Side-chain variation in a nanobody directed against a bacterial nucleotidyltransferase domain protein

The target was a bacterial polymerase beta nucleotidyltransferase domain-containing protein.

Target sequence: MGLKTFDISLWEKAIEDEYKKREKERLEILQKSVKTLKTYFKGKGVRRVFLAGSILEEGRFYPFSDIDVVVDGPIEGYFKTLSELEELLERSVDLIELEKCKFKDCIEKKGLKII

Starting nanobody (VHH), numbered sequentially along the chain: QLQLQESGPGLVKPSETLSLTCTVSGGSVREIYYYWSWIRQPPGKGLEWIGHINLFGLTKYNPSLENRVTISVDTSKNQFSLKLSSVTAADTAVYYCARRSVFDRNGLGFDYRGQGTLVTVSS

This is the structural model for those sequences.
Amino acid sequence: MGLKTFDISLWEKAIEDEYKKREKERLEILQKSVKTLKTYFKGKGVRRVFLAGSILEEGRFYPFSDIDVVVDGPIEGYFKTLSELEELLERSVDLIELEKCKFKDCIEKKGLKII
Amino acid sequence: QLQLQESGPGLVKPSETLSLTCTVSGGSVREIYYYWSWIRQPPGKGLEWIGHINLFGLTKYNPSLENRVTISVDTSKNQFSLKLSSVTAADTAVYYCARRSVFDRNGLGFDYRGQGTLVTVSS
Repeated sequence: MGLKTFDISLWEKAIEDEYKKREKERLEILQKSVKTLKTYFKGKGVRRVFLAGSILEEGRFYPFSDIDVVVDGPIEGYFKTLSELEELLERSVDLIELEKCKFKDCIEKKGLKII
Repeated sequence: QLQLQESGPGLVKPSETLSLTCTVSGGSVREIYYYWSWIRQPPGKGLEWIGHINLFGLTKYNPSLENRVTISVDTSKNQFSLKLSSVTAADTAVYYCARRSVFDRNGLGFDYRGQGTLVTVSS
């Protein structure tokens, strides 16, 4: 006698529901991030600010994902800036200085420019 | 009720740029849960996805067209637009603007579509 039949439709629904929850969260955090970063960096002497990474990619942003923030220009107090951004966004931030980034061309071509 | 309306020239000469605008009424391109899309149907053929854009300006294009396609959004006018450069007779088609939910994993579930506009590429 075989094993009991697994209900594929319940499994598929759970996967779809989880996907929808992650996508909803990704877009809400992206919207919050755009607003927050514009306000935070206004008047701070930076040239450009980008969002990058999985927050921009359909289906690739998870509860454990960081918000990748890339800044072109001087950051006064890197650790202070990072701490303030994480407090405002209520999530881990990967704060990247563009001049030190090995993937500068990718960010400039595929990142979301905020400033 | 959400309505999408295509506008633009119906005749474009070869090598020129096809330019269309979609005007959204009864809804907003500022809604975060949607992609604003362009699709087309050449005479006697199936639908072909061209690309989409969201309120942030993030685009994705059909790889076969991406060298020639620009999609843009104007949130103040509640519009989004298509430019397709270097057109040939193969680009003759009915062009539609459409809305897609971000929650559709397949990317092909359009819940609203415009009536379409025929663009003919002819010398």

All structures and binding effects described here were model predictions, and experiments might show otherwise.

1. The first variant changed binder arginine 105 to proline in CDR3, and the predicted verdict was an equivalent binder. Arg105 had rested against Glu16 and Tyr19 of the target, whereas proline only grazed Glu16 and Lys20. Elsewhere, binder Tyr33 gained packing against target Glu28, binder Tyr35 moved its hydrogen bond from target Glu58 to Glu23, and binder Phe103 lost contact with that same Glu23. These changes may have offset one another. The starting sequence remained the working design.

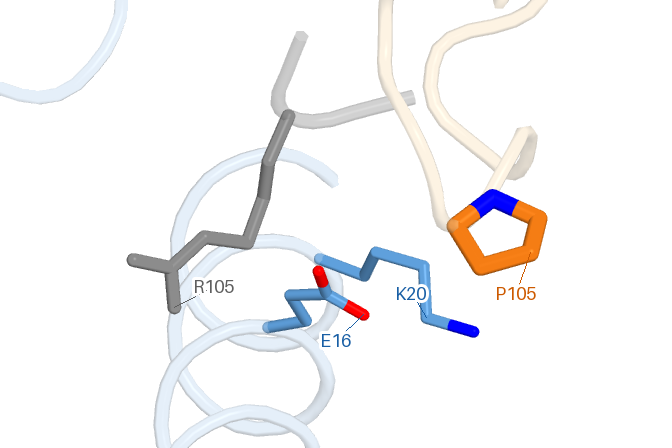
Arginine 105 to proline beside target Glu16 and Lys20, with the earlier binder overlaid on the new pose, the old side chain in gray, the new one in orange and target residues in blue. The close-ups each come from a single predicted structure, whose polar contacts are dashed; some don't hold up in repeat predictions, and the text doesn't count them.

2. If tested, the mutation of binder phenylalanine 56 to histidine would be expected to fall far behind the working design. This CDR2 phenylalanine had packed against target Leu30, Gln31, Val34 and Leu112, a largely hydrophobic patch. With histidine, no reliable binding arrangement was found. The smaller, more polar ring was probably a poor partner for the aliphatic side chains there.

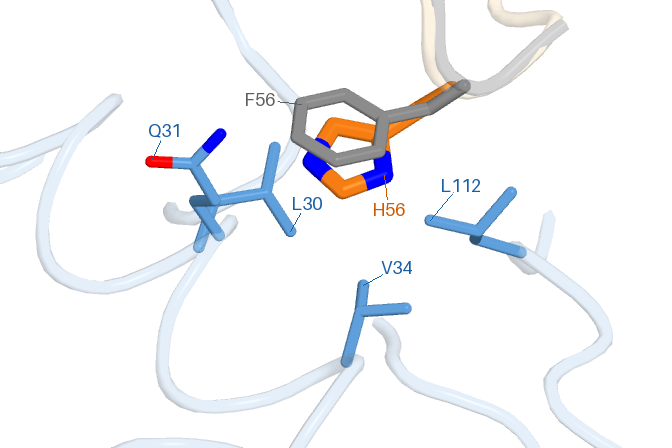
Phenylalanine 56 to histidine, overlaid on the earlier pose with target Leu30, Gln31, Val34 and Leu112.

3. Changing binder leucine 58 to alanine, also in CDR2, gave a much weaker predicted binder. The leucine had lain against target Leu56 and Leu112, and the variant could not be placed on the target with confidence. A methyl group presumably could not reach these two leucines, leaving the hydrophobic surface beside binder Phe56 poorly covered.

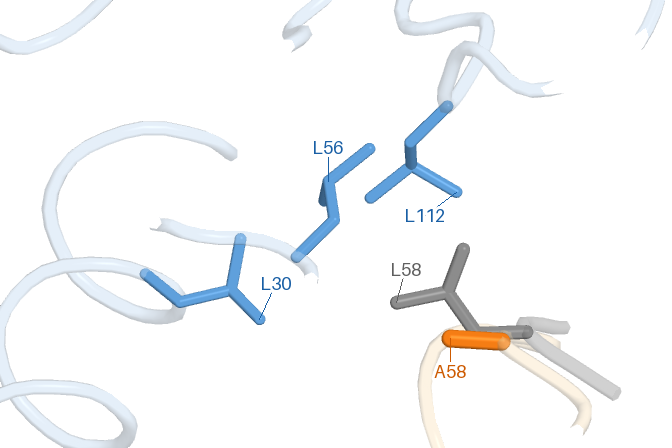
Leucine 58 to alanine, shown with target Leu30, Leu56 and Leu112.

4. For binder tyrosine 33 to phenylalanine in CDR1, the computed verdict was an improved binder. Tyrosine had packed against target Lys24 and formed a hydrogen bond to Glu28. Phenylalanine gave up that bond but packed against target Lys24, Leu27 and Glu28, while binder Arg105 lost its contact with target Glu16. Removing the hydroxyl may have let the ring settle more fully against the helix. This variant became the working design.

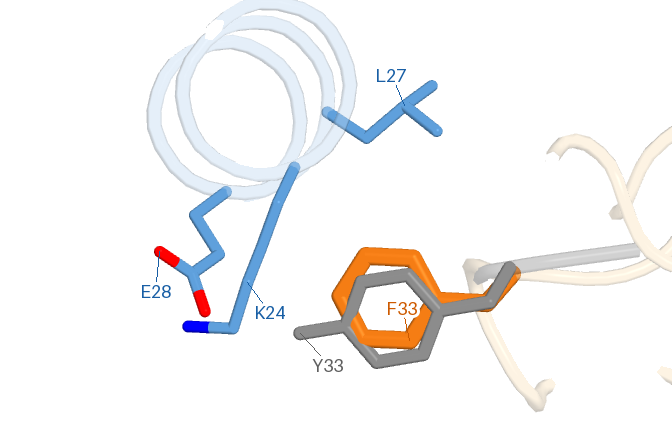
Tyrosine 33 to phenylalanine, shown with target Lys24, Leu27 and Glu28.

5. In a test, binder tyrosine 35 to arginine would be expected to trail the working design by a wide margin. This CDR1 tyrosine had both packed against target Glu58 and formed a hydrogen bond to it. Although arginine can in principle pair with glutamate, the variant yielded no dependable model of the complex. The site seemed to require the shape of the ring and the placement of its hydroxyl more than a complementary charge.

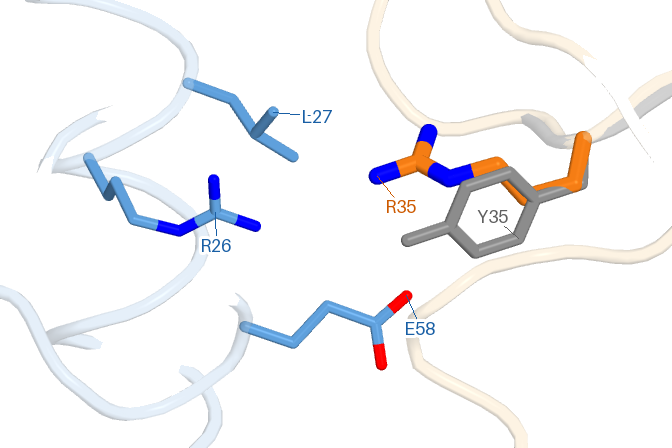
Tyrosine 35 to arginine, overlaid on the earlier pose with target Arg26, Leu27 and Glu58.

6. Changing binder phenylalanine 103 to tryptophan in CDR3 left the nanobody with much weaker predicted binding. Phenylalanine had lain across target Lys20, Glu23 and Lys24, whereas tryptophan retained only the two lysines. The bulkier ring may have fitted this stretch of helix poorly, although the modest change in contacts did not by itself explain so large a loss.

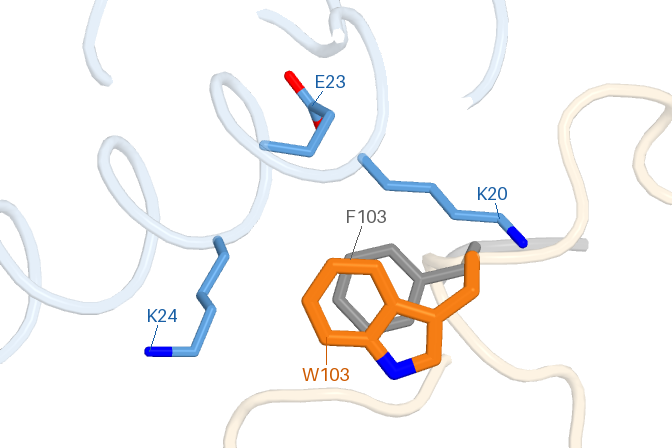
Phenylalanine 103 to tryptophan, shown with target Lys20, Glu23 and Lys24.

7. The variant changing binder isoleucine 32 to leucine was predicted to be an improved binder. Both residues packed from CDR1 against target Leu27, Glu28 and Gln31, so the contacts alone did not account for the gain. Leucine branches one carbon farther from the backbone and may have matched the helix surface more comfortably. Leu32 joined Phe33 in the working design.

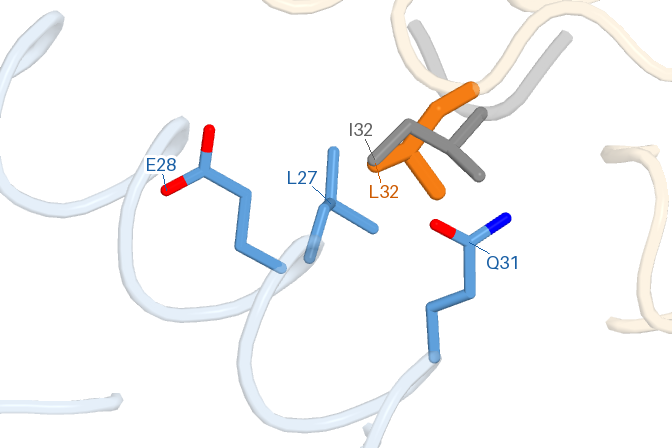
Isoleucine 32 to leucine, shown with target Leu27, Glu28 and Gln31.

8. If assayed, binder leucine 58 to phenylalanine would be expected to finish far behind the working design. The ring still reached target Leu56 and Leu112, but contacts suffered elsewhere. Target Glu58 lost both its packing with binder Tyr35 and its hydrogen bond from binder His52, and binder Phe103 parted from target Glu23. Together with the alanine result, this suggested a site of closely defined size, where extra bulk disturbed other interactions.

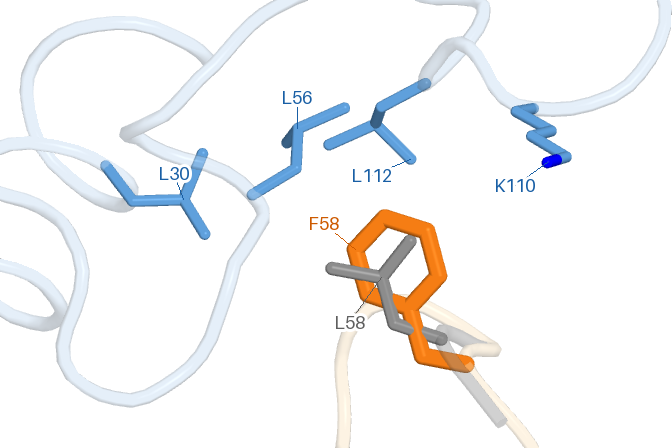
Leucine 58 to phenylalanine, shown with target Leu30, Leu56, Lys110 and Leu112.

9. After the mutation of binder phenylalanine 103 to isoleucine, the nanobody was predicted to bind much like the working design. Of target Lys20, Glu23 and Lys24, isoleucine kept only the last. Neighbouring residues appeared to compensate, as binder Val102 packed against target Glu23 and binder Asp104 made a backbone hydrogen bond with target Lys20. Binder Arg105, however, left target Tyr19 and approached the like charge of Lys13. The mutation was not retained.

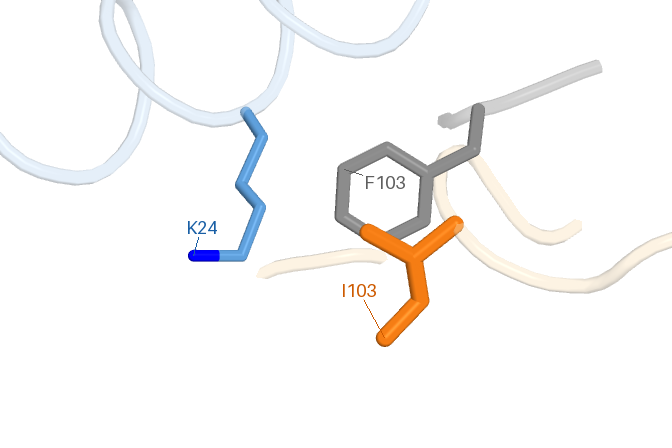
Phenylalanine 103 to isoleucine beside target Lys24, with the earlier binder overlaid on the new pose.

10. For binder leucine 55 to threonine in CDR2, the predicted verdict was a severely impaired binder. Leucine had only brushed target Gln31, yet without it no trustworthy pose emerged. So light a contact did not explain the result. One possibility was that the polar, beta-branched threonine altered the loop that presented the adjacent binder Phe56.

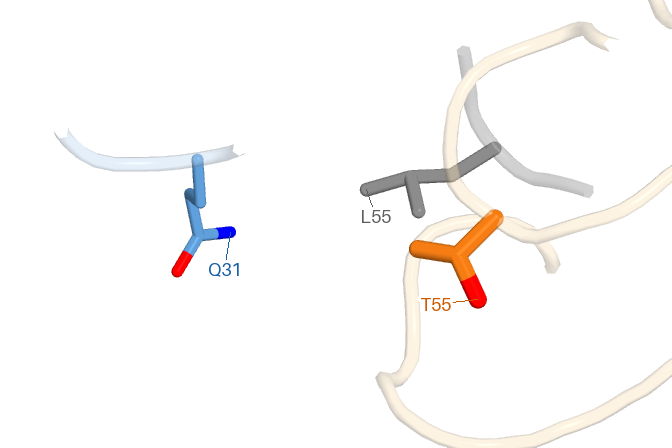
Leucine 55 to threonine, overlaid on the earlier pose with target Gln31.

11. Were binder arginine 105 to aspartate tested, it would be expected to come out far below the working design. Arginine had packed against target Tyr19, whereas aspartate found no lasting partner. The pose shifted, separating binder Leu58 from target Leu112 and binder Phe103 from target Lys20 and Glu23. Since proline had been tolerated here in the starting design, the likelier cause was the added negative charge, perhaps repelled by target Glu16, rather than the absence of arginine.

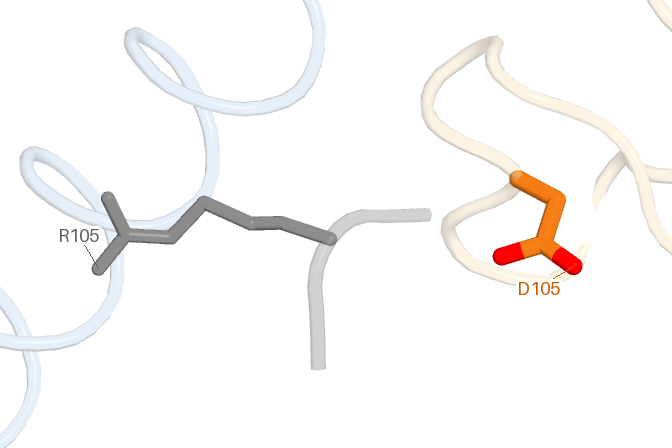
Arginine 105 to aspartate, with the earlier binder overlaid on the new pose and no target residue near enough to draw.

12. Changing binder asparagine 106 to tryptophan left predicted binding about level with that of the working design. Asparagine had made no persistent contact with the target, and tryptophan merely skimmed target Glu16. This CDR3 position probably lay at the rim of the interface, where a large ring could be accommodated without contributing much. Asn106 was kept.

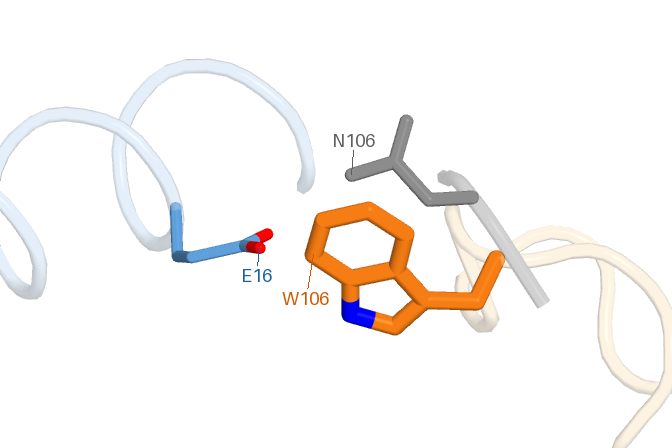
Asparagine 106 to tryptophan, shown with target Glu16.

13. The computed verdict on binder tyrosine 34 to aspartate in CDR1 was an impaired binder. Neither residue engaged the target consistently, so the effect was presumably indirect. Binder His52 lost its hydrogen bond to target Glu58, and binder Val102 replaced Phe103 against target Glu23. A short, charged side chain between binder Phe33 and Tyr35 may have given the binding loops less support.

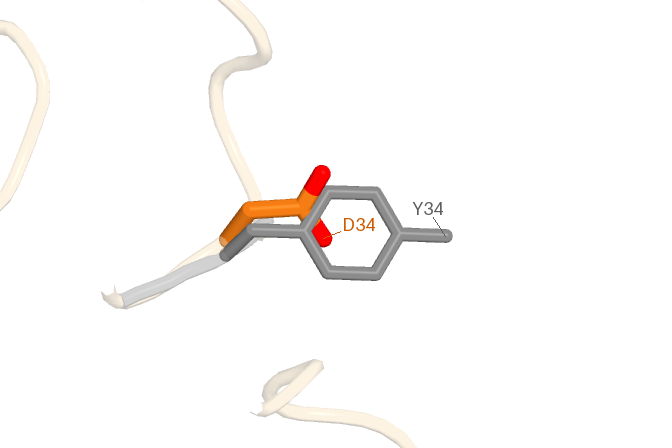
Tyrosine 34 to aspartate, with no target residue near enough to draw.

14. If tested, binder glycine 107 to proline would be expected to come out ahead of the working design. Neither residue held a stable contact with the target, but nearby binder Arg105 gained a salt bridge to target Glu16, while binder Phe103 lost its packing against target Glu23. Proline restricts the backbone far more than glycine does, and it may have held CDR3 in a conformation suited to binding. Pro107 was carried forward with Leu32 and Phe33.

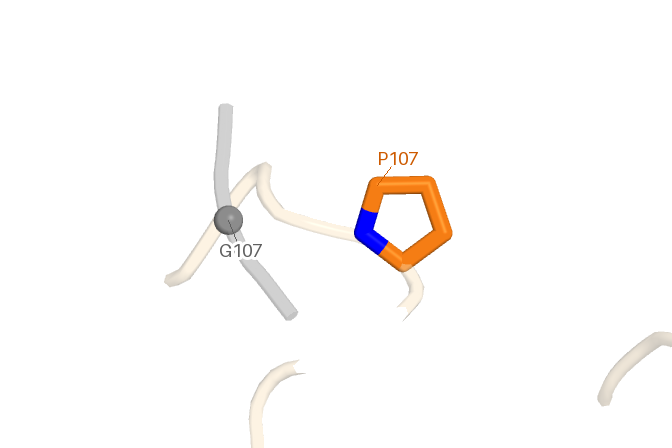
Glycine 107 to proline, with the earlier binder overlaid on the new pose and no target residue near enough to draw.

15. Introducing binder phenylalanine 56 to histidine into this updated working design produced a far weaker predicted binder. Phenylalanine had still occupied the patch formed by target Leu30, Gln31, Val34 and Leu112, and the histidine variant again lacked a convincing pose. The gains in CDR1 and CDR3 had apparently not relieved the need for a hydrophobic side chain here.

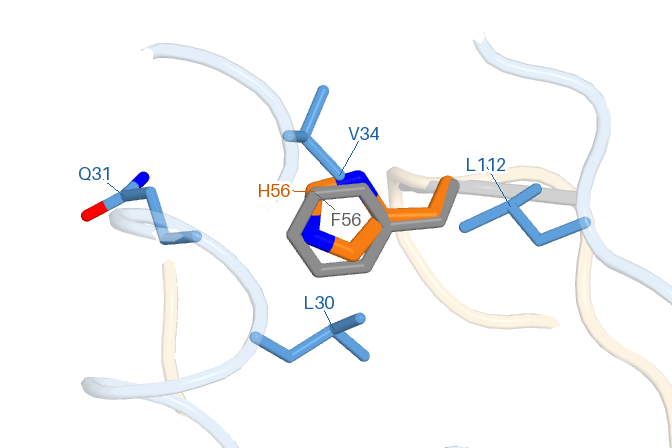
Phenylalanine 56 to histidine, superimposed on the preceding design's pose with target Leu30, Gln31, Val34 and Leu112.

16. Binder phenylalanine 103 to isoleucine, now in the presence of Pro107, was predicted to give an impaired binder. Both side chains packed against target Lys20 and Lys24, so no lost partner explained the decline. However, the neighbouring contacts gained in variant 9, where the same mutation had been neutral, did not appear. A stiffer CDR3 may have been less able to adjust around the smaller side chain.

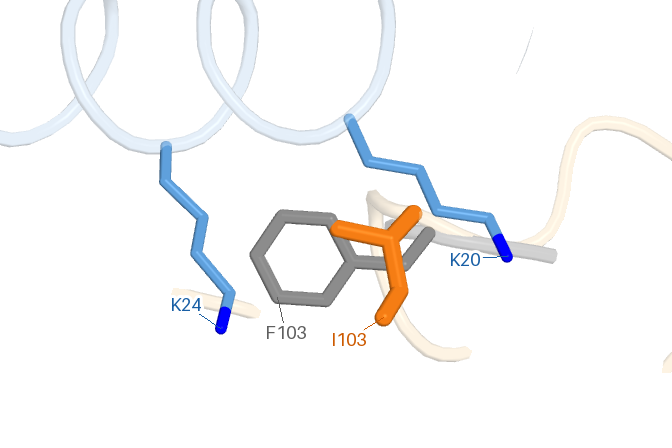
Phenylalanine 103 to isoleucine, shown with target Lys20 and Lys24.

17. In an experiment, binder phenylalanine 103 to glutamine would be expected to lag behind the working design. Glutamine kept the packing against target Lys20 and added a hydrogen bond to its backbone, but lost target Lys24. Binder Tyr35 also gained a hydrogen bond to target Arg26. These polar interactions apparently did not make up for a ring lying along the hydrocarbon portions of both lysines.

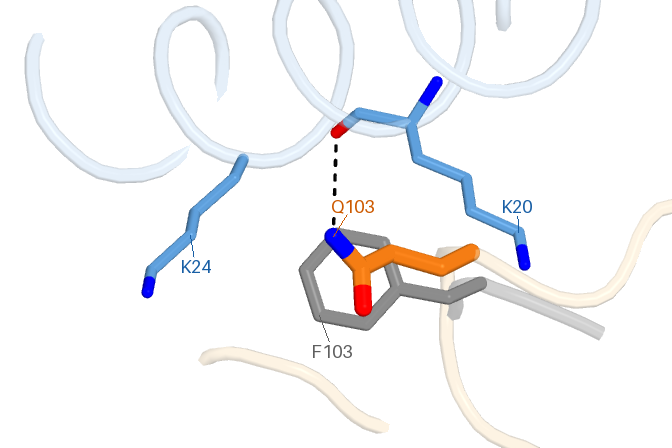
Phenylalanine 103 to glutamine, shown with target Lys20 and Lys24.

18. Changing binder phenylalanine 33 to aspartate greatly weakened predicted binding. The ring had covered target Lys24, Leu27 and Glu28, whereas aspartate maintained no contact with the target, not even with the oppositely charged lysine. The loss of nonpolar surface, possibly compounded by repulsion from target Glu28, was the likely cause. Of the three residues examined at this position, the least polar fared best.

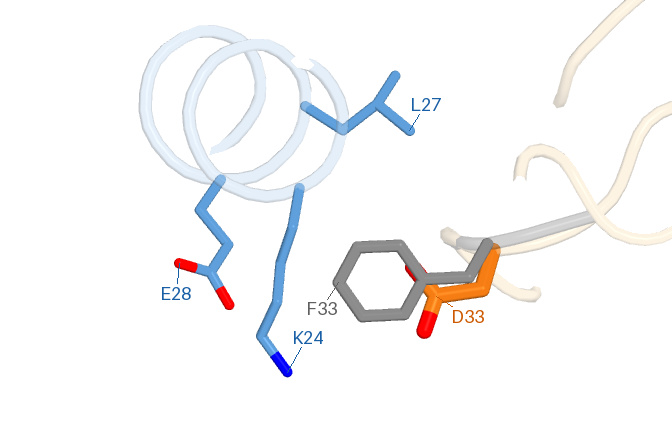
Phenylalanine 33 to aspartate, shown with target Lys24, Leu27 and Glu28.

19. For binder tyrosine 34 to leucine, the predicted verdict was an equivalent binder. Like tyrosine, leucine formed no sustained contact with the target. Set against the aspartate result, this suggested that the position benefited from an uncharged, fairly bulky side chain but did not require an aromatic one. The working design kept Tyr34.

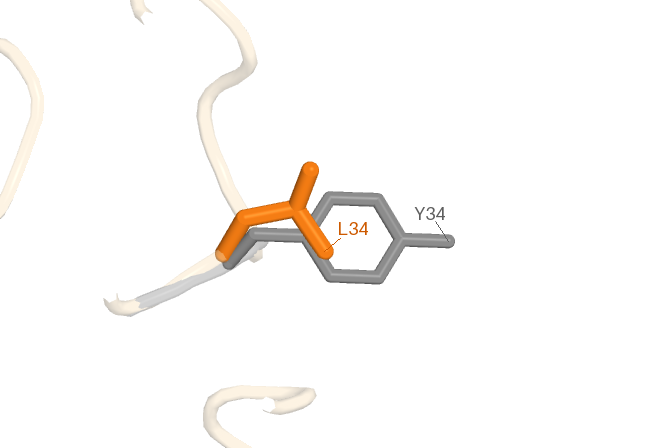
Tyrosine 34 to leucine, with no target residue near enough to draw.

The best design overall combined isoleucine 32 to leucine, tyrosine 33 to phenylalanine and glycine 107 to proline. It was predicted to bind far better than the starting nanobody, and its interface was modelled with confidence.

Final sequence: QLQLQESGPGLVKPSETLSLTCTVSGGSVRELFYYWSWIRQPPGKGLEWIGHINLFGLTKYNPSLENRVTISVDTSKNQFSLKLSSVTAADTAVYYCARRSVFDRNPLGFDYRGQGTLVTVSS

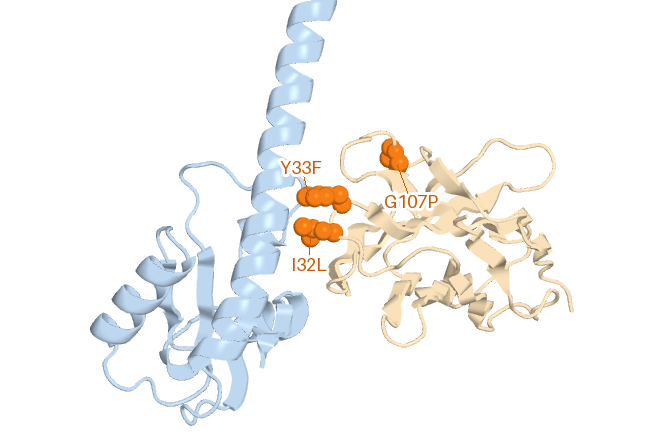
The whole final complex, with the target in pale blue, the binder in pale orange and the side chains that differ from the start as orange spheres.

Taken together, the predictions favored closely fitted hydrophobic side chains in CDR1 and CDR2. Binder Leu32 and Phe33 covered the target helix from Lys24 to Gln31, with binder Val102 adding a contact to target Leu27. Binder Phe56 and Leu58 occupied the patch around target Leu30, Val34, Leu56 and Leu112. The main polar anchor was target Glu58, which in the final model received hydrogen bonds from binder Tyr35 and His52 and formed a salt bridge with binder Lys60. In CDR3, the predictions favored phenylalanine at 103 against target Lys20 and Lys24, together with proline at 107, in whose presence binder Arg105 paired with target Glu16 while resting on Tyr19.

The changes to avoid in the binder, according to the same predictions, were polar replacements at positions 33, 55, 56 and 103, arginine at 35, and aspartate at 34 or 105. Size also appeared to matter, since leucine at 58 was preferred to both alanine and phenylalanine, and phenylalanine at 103 was preferred to tryptophan and, once Pro107 was present, to isoleucine. Leucine at 34 and tryptophan at 106 were tolerated without benefit. Overall, the predictions favored refining nonpolar fit and probably restraining CDR3, while preserving the interactions around target Glu58.